The target is an endonuclease from Thermoprotei.

Target sequence: MEEIPRDKGTYILIIKCPKNVSFKVGSLGTIMLKNWDFYVYVGSAFNKGGLASRVIRHLKYHDKKTFWHIDYVLNANTGCRVVTVIIIPRRKVEHVIAKYFSTMFKYVPKFGSTDCKCPSHFFVMEHIGLEEVMKNINKVLTSLKLSFKVLKCSEV

Starting minibinder sequence: MTERERYIERFEAQLEIADVAWDEMDEAGASLDDLVLVDDLIDVAKAYLAILNGGGPSDMVPDNGESKEAFLDEIAAKLPDYIERAKERIAAQ

Folding the sequences together gives this model.
Amino acid sequence: MEEIPRDKGTYILIIKCPKNVSFKVGSLGTIMLKNWDFYVYVGSAFNKGGLASRVIRHLKYHDKKTFWHIDYVLNANTGCRVVTVIIIPRRKVEHVIAKYFSTMFKYVPKFGSTDCKCPSHFFVMEHIGLEEVMKNINKVLTSLKLSFKVLKCSEV
Amino acid sequence: MTERERYIERFEAQLEIADVAWDEMDEAGASLDDLVLVDDLIDVAKAYLAILNGGGPSDMVPDNGESKEAFLDEIAAKLPDYIERAKERIAAQ
């Protein structure tokens, strides 16, 4: 299993759903996700256990009580799962990255961003494969001069 | 000081104790599952307290079918038990 650093920082989740799903996310209303798209979530881990604790929570614990918007997506009921994690240790750049992504990708309005100036932290990668998703993300992170690590969940 | 302010202050003190306990669990070799569980509960509790204080993280679902105070009371009652259970597992290793 690849070691996830315990540093605090920013992370990006690339998510795939095994079926078309529709569900309510609190006051955001009903969201529909399609099994032919990839989804991208940007978050930060400034909790006690850092990136390791937060990312492992997203990778493994899908029967939990829902607290965060992303918990409704990464849930036993949807079957949606993280396929790739990108970690950016020791940088608090969640909002910077989300703002940049919002100029390039479709998004689910207000997801993860109720008081943020960016319109969302949850993005829709329509009609493109994982390789192209990674290429697009890499381009953004490189233009922001951010160092990052890619962790492939199918190999862990 | 208002009753809400007193509640928040008391809960923050309890969370400081839990933060130290998490560090002690980690140093003592607690399981990954126990570390993640306790970390998550502390983090959720801090987020709910921030919401009560007029702020809070933008990615939280504040109304999941129960009041924030009721959930915080549940965490306050259960968090020590989760920490103690983790310590018992460490001692059994």
């Amino acid at each position: 299993m690849e070691e996830i650093p315990r540093d605090k920082g920013t992370y990006i989740l690339i998510i795939k759903c095994p079926k078309n799903v529709s569900f309510k996310v609190g006051s955001l209303g009903t969201i529909m996700l399609k099994n032919w798209d990839f989804y991208v979530y940007v978050g930060s881990a400034f909790n006690k256990g850092g990136l390791a604790s937060r990312v492992i929570r997203h990778l493994k614990y899908h029967d939990k009580k829902t607290f965060w918007h992303i918990d409704y997506v990464l849930n036993a009921n949807t079957g949606c799962r993280v396929v790739t994690v990108i970690i950016i240790p020791r940088r608090k750049v969640e909002h910077v990255i989300a703002k940049y992504f919002s100029t390039m990708f479709k998004y689910v309005p207000k997801f993860g961003s109720t008081d943020c100036k960016c319109p969302s932290h949850f993005f829709v990668m329509e009609h493109i494969g994982l390789e192209e998703v990674m290429k697009n993300i890499n381009k953004v992170l490189t233009s922001l001069k951010l160092s990052f690590k890619v962790l492939k969940c199918s190999e862990v | 000081m208002t009753e809400r302010e007193r509640y928040i202050e008391r809960f923050e003190a309890q969370l400081e104790i839990a933060d130290v306990a998490w560090d002690e669990m980690d140093e003592a070799g607690a399981s990954l599952d126990d570390l993640v569980l306790v970390d998550d509960l502390i983090d959720v509790a801090k987020a709910y307290l921030a919401i009560l204080n007029g702020g809070g993280p933008s990615d939280m679902v504040p109304d999941n079918g129960e009041s924030k105070e009721a959930f915080l009371d549940e965490i306050a009652a259960k968090l020590p038990d989760y920490i103690e259970r983790a310590k018992e597992r460490i001692a059994a290793q």

All structures and binding effects described here are computed and await experimental confirmation.

## Mutant 1: D23Y, V36S, D40M

The first mutant combines D23Y in binder helix 1 with V36S and D40M in helix 2. D23 and D40 form salt bridges with target K48 and R57, respectively, while V36 rests against target S53, R57 and Y61. In summary, the prediction is a setback.

Y23 still meets K48, and M40 lies against target R57, F67 and W68, but neither can pair charges, and S36 reaches only S53. The lost salt bridges and reduced packing may each contribute. The starting design remains the parent sequence.

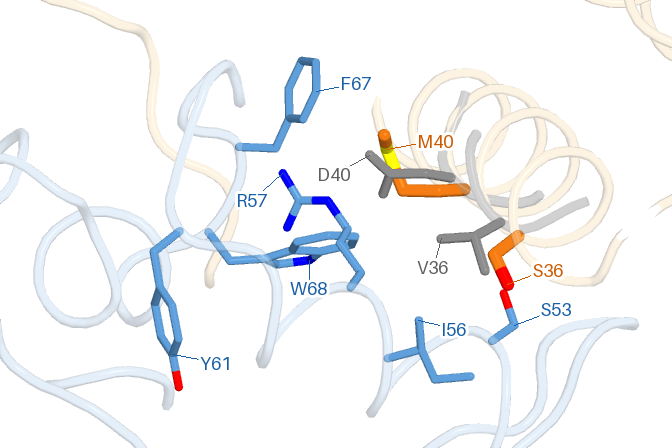
D40M and V36S near target S53, R57, Y61, F67 and W68, with old side chains in gray, new ones in orange and target residues in blue. Here and below, any dashes link polar atoms that lie close in one sampled model; the description keeps to bonds found in a majority of the models.

## Mutant 2: D19E, D43M, E74S

D19E, D43M and E74S alter one residue in each helix. D43 contacts target N47 and forms a salt bridge with R54, whereas D19 and E74 only graze target K48 and K65, respectively. The edits are expected to leave binding about as it is.

E19 leans on K48, M43 meets target N47, R54 and W68, and S74 has no lasting contact. In the shifted pose, binder D40 pairs with R54, perhaps compensating for the lost aspartate. The edits are not kept.

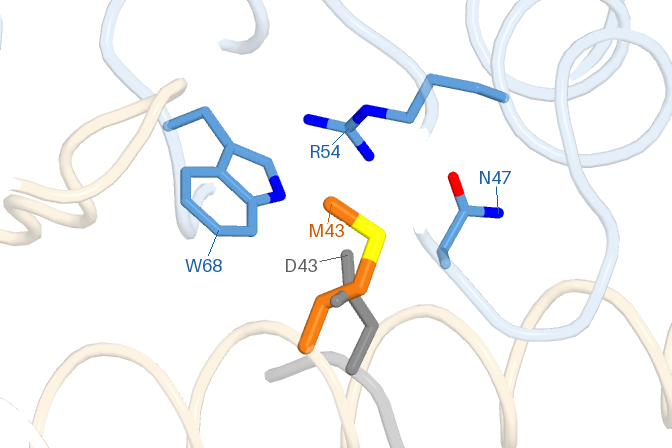
D43M beside target N47, R54 and W68.

## Mutant 3: S58Y

S58Y replaces a serine in the loop after helix 2 that hydrogen-bonds with target G112, S113 and T114. Compared with the parent sequence, its predicted binding is roughly equivalent.

Y58 gives up those bonds to lie against target W68. Aromatic packing may offset the polar contacts, and serine stays.

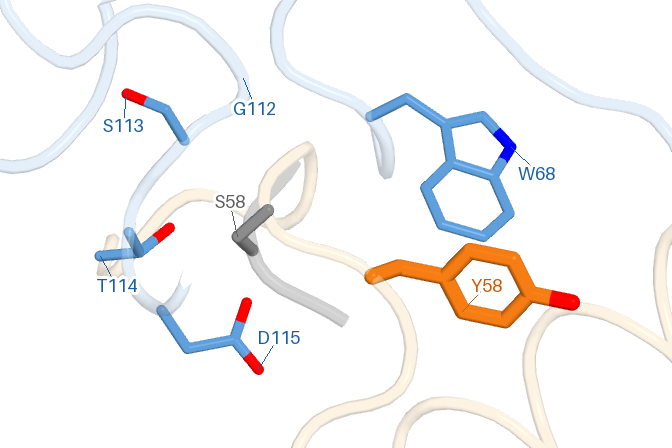
S58Y with target W68 and G112 through D115.

## Mutant 4: D59N

D59N removes the charge from a loop residue that hydrogen-bonds to target Y41, touches W68 and G112, and shares a backbone hydrogen bond with H69. The edit is of interest because it hardly moves modelled binding.

N59 retains the W68 and G112 contacts but neither bond, suggesting that the charge and these bonds bring little net benefit in this pose. The parent sequence is unchanged.

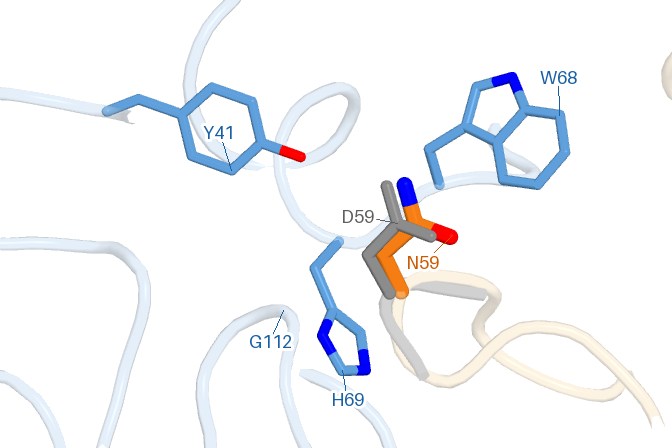
D59N among target Y41, W68, H69 and G112.

## Mutant 5: L32I, L35E, S58A

L32I and L35E in helix 2 accompany S58A in the loop. L32 sits against target I56, L35 brushes target R6, and S58 bonds to the target's G112–T114 segment. For this mutant, computed binding is steady.

I32 preserves the I56 contact, while E35 and A58 touch the target only lightly. The pose shifts and binder D40 gains contacts with target R54, F67 and W68, possibly balancing the loss of serine's bonds. None of the edits is carried forward.

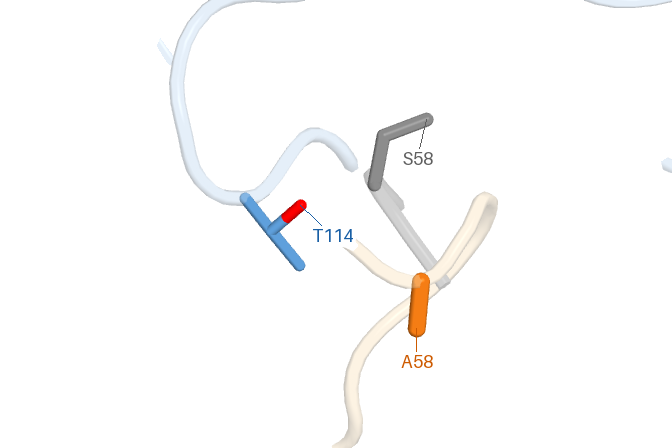
S58A near target T114, with the old binder overlaid on the new pose.

## Mutant 6: D59E

D59E lengthens the acidic loop residue that contacts target Y41, W68, H69 and G112. The predicted result is a neutral change.

E59 loses these contacts and approaches the like charge of target E94. A new salt bridge between binder D33 and target K60 may compensate. Aspartate is retained.

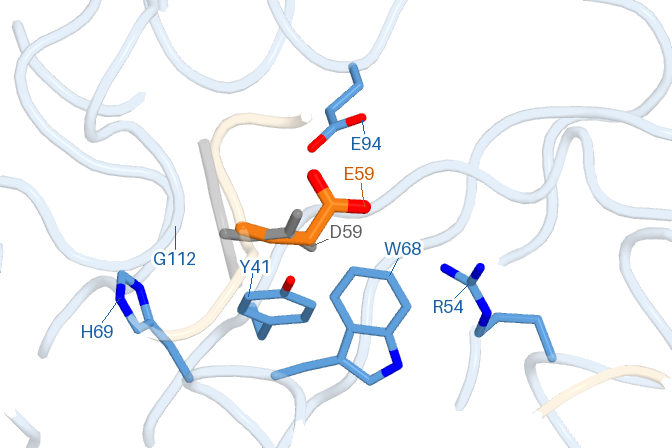
D59E with target Y41, W68, H69, E94 and G112.

## Mutant 7: V61L

V61L enlarges a loop residue that nestles against target H69 and Y72 and bonds to F67 backbone to backbone. The edit is expected to make little difference to binding.

L61 only skims F67 and H69, while binder D63 reaches target G26 and binder D33 pairs with target K60. The interface seems to accommodate the bulk by exchanging contacts, and the edit is set aside.

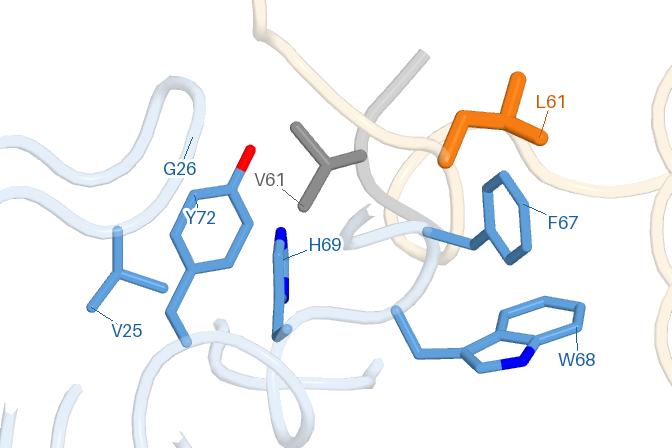
V61L near target G26, F67, H69 and Y72.

## Mutant 8: V61A

V61A shrinks the same valine beside target F67, H69 and Y72. Against the parent sequence, its modelled binding is judged comparable.

A61 keeps both the backbone bond and the packing. Taken with V61L, this suggests that side-chain size matters little here over this range. Valine remains.

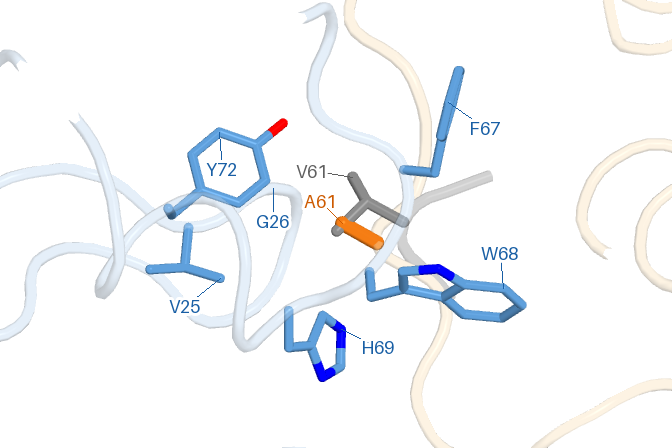
V61A near target G26, F67, H69 and Y72.

## Mutant 9: D59F

D59F puts an aromatic ring where aspartate meets target Y41, W68, H69 and G112. The edit merits attention because predicted binding scarcely changes.

F59 makes only glancing contact with H69, and neighboring binder M60 and V61 lose contacts too. The salt bridge from binder D33 to target K60 reappears and may help, but the replacements at position 59 together imply a tolerant site in this pose. The edit is not adopted.

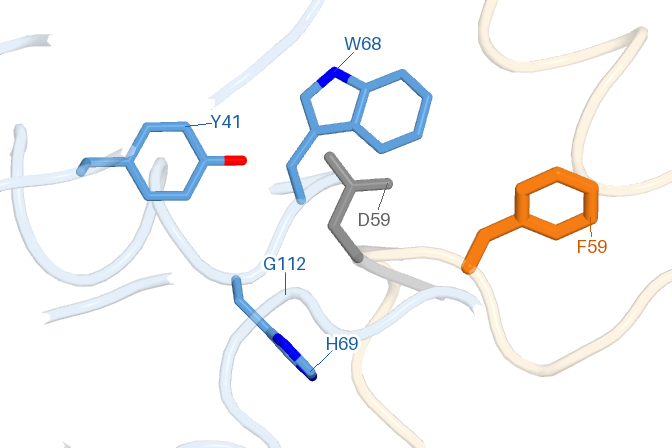
D59F with target Y41, W68, H69 and G112.

## Mutant 10: D19S, L32Q, K68I

D19S, L32Q and K68I fall in helices 1, 2 and 3. D19 grazes target K48, L32 rests on target I56, and K68 has no persistent partner on the target. For this mutant, predicted binding is higher.

S19 hydrogen-bonds to K48, Q32 maintains the I56 contact, and I68 stays off the interface. The pose shifts, bringing binder D59 to target S44 and binder P62 to target W68, although contacts with target Y61 are lost. The serine bond or the repositioning could be responsible, and no edit can be credited alone. This mutant becomes the parent sequence.

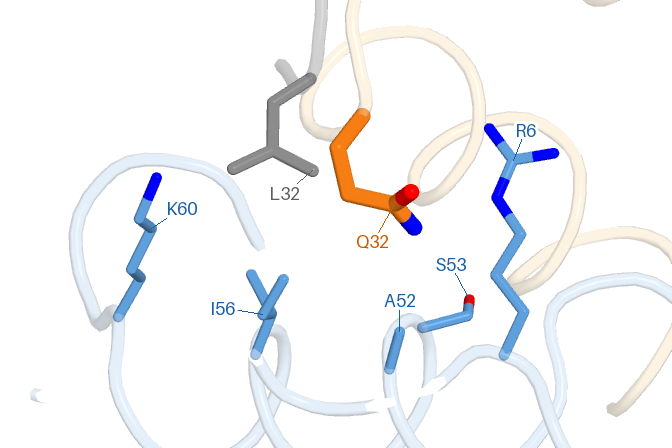
L32Q with target R6, A52, S53, I56 and K60.

## Mutant 11: S58Y

S58Y is now made in the new parent sequence, where S58 merely brushes target H95. The computed outcome is a setback.

Y58 finds no stable partner, binder M60 leaves target W68, and binder D59 loses its bond to target S44. Tyrosine reaches W68 in mutant 3 but here seems to disturb the loop without that compensation, so it is dropped.

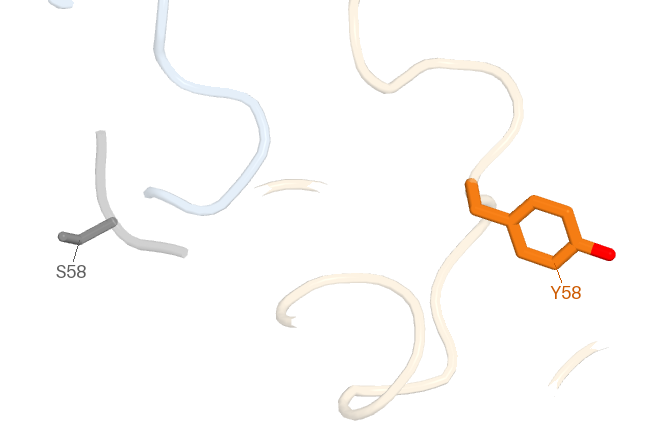
S58Y with the old binder overlaid on the new pose and no target residue near enough to draw.

## Mutant 12: L79F

L79F enlarges a helix 3 residue that has no sustained contact with the target. The edit is expected to weaken binding.

F79 also stays clear of the target, yet the pose shifts, separating binder D59 and P62 from target S44 and W68. The ring may alter how the helices fit together, though direct contacts offer no explanation. Leucine is kept.

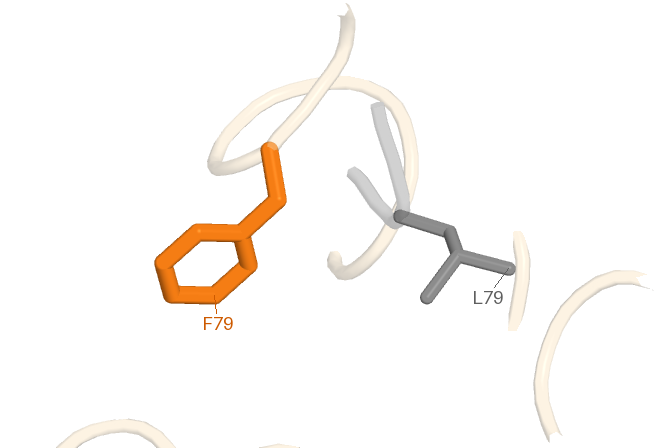
L79F with the old binder overlaid on the new pose and no target residue within range.

## Mutant 13: A45L

A45L enlarges a helix 2 residue that has no sustained contact with the target. Compared with the parent sequence, its predicted binding is better.

L45 does not engage the target either, but binder D39 regains hydrogen bonds to target N47 and the K48 backbone. Leucine may fill space within the binder and settle helix 2. The S44 and W68 contacts lost in mutant 12 disappear here too, so their loss alone is unlikely to explain that result. A45L joins the parent sequence.

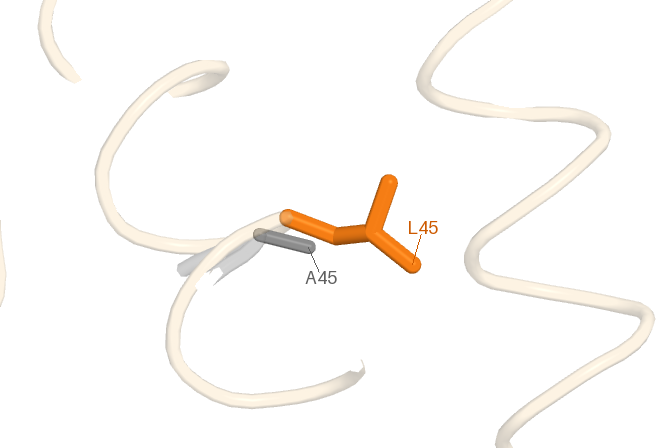
A45L, with no target residue near enough to draw.

## Mutant 14: S19W

S19W replaces the helix 1 serine, which now touches target K48 only lightly. The edit is instructive because it severely impairs modelled binding.

W19 lies against K48, while binder D40, L41 and S58 lose contacts with target W68, F67 and T114, respectively. Aspartate, glutamate and serine all appear to be accommodated here, so the much larger indole may disturb how the binder sits. The edit is discarded.

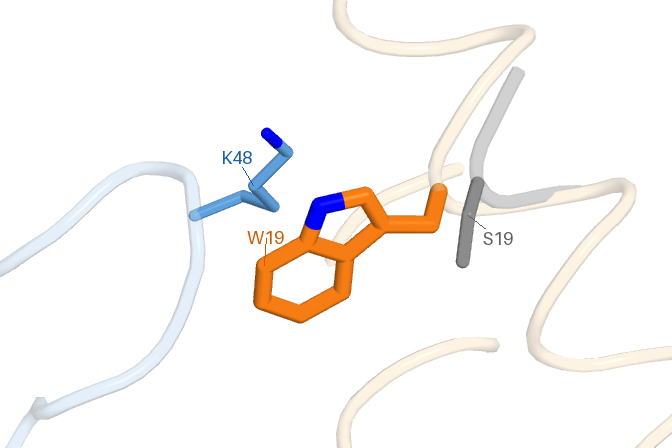
S19W beside target K48.

## Mutant 15: D63E

D63E adds a methylene to a loop residue that contacts target G26, hydrogen-bonds to S27 and H69, and bonds through its backbone to F67 and Y72. For this edit, computed binding is lower.

The pose shifts, and E63 makes only a backbone bond with target T66. Since the charge is conserved, the network probably depends on the shorter reach of aspartate, which is retained.

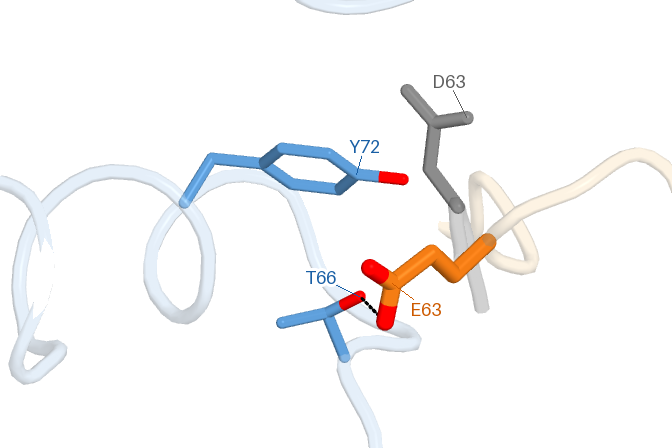
D63E near target T66 and Y72, with the old binder overlaid on the new pose.

## Mutant 16: D23L, D59G, V61A

D23L in helix 1 accompanies the loop edits D59G and V61A. D23 forms a salt bridge with target K48, D59 now bonds to target H95 and T114 near the acidic E94 and D115, and V61 skims target W68. Overall, the prediction is a large setback.

L23 loses K48, G59 keeps only a backbone bond to T114, and A61 remains peripheral. Binder S58 and M60 also lose backbone bonds to the target. The missing salt bridge and a more flexible loop are plausible causes, but they cannot be separated. The parent sequence stands.

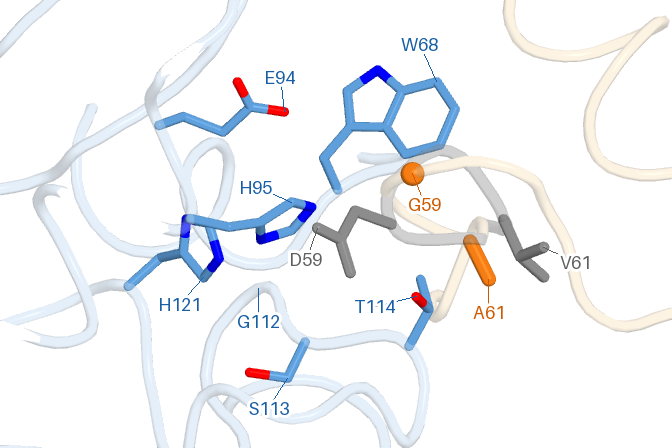
D59G and V61A with target W68, E94, H95 and T114.

## What the predictions favor

The best design is mutant 13, which carries D19S, L32Q, A45L and K68I. It is predicted to bind far better than the starting design, with a confidently modelled interface.

Final sequence: MTERERYIERFEAQLEIASVAWDEMDEAGASQDDLVLVDDLIDVLKAYLAILNGGGPSDMVPDNGESIEAFLDEIAAKLPDYIERAKERIAAQ

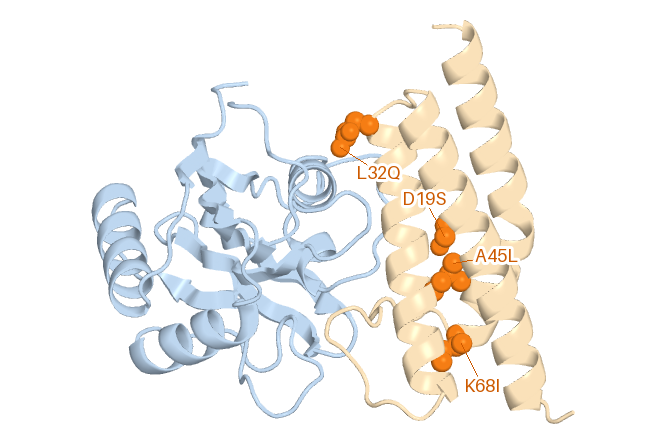
The final complex, with the target in pale blue, the binder in pale orange and side chains that differ from the start as orange spheres.

The predictions favor acidic residues facing the target's basic ones: binder D23, D26, D40 and D43 pair with target K48, R6, R57 and R54, respectively, and binder E66 and E74 with target K65. Binder D39 hydrogen-bonds around target N47 and S53, as does binder D63 around target S27 and H69. Nonpolar binder residues L41, V44, M60, P62 and F71 cover target F67 and W68, while binder W22 and V36 rest against target K48 and R57, respectively. Many of these roles are inferred from the structure alone.

The predictions also favor a small polar residue at binder position 19 and leucine at 45, away from the interface. They disfavor tryptophan at 19, glutamate at 63, phenylalanine at 79, and combinations that remove the charge at 23. Loop positions 58, 59 and 61 tolerate varied side chains in the starting pose, but once the pose shifts, the safer predicted choice is to keep S58, D59 and V61.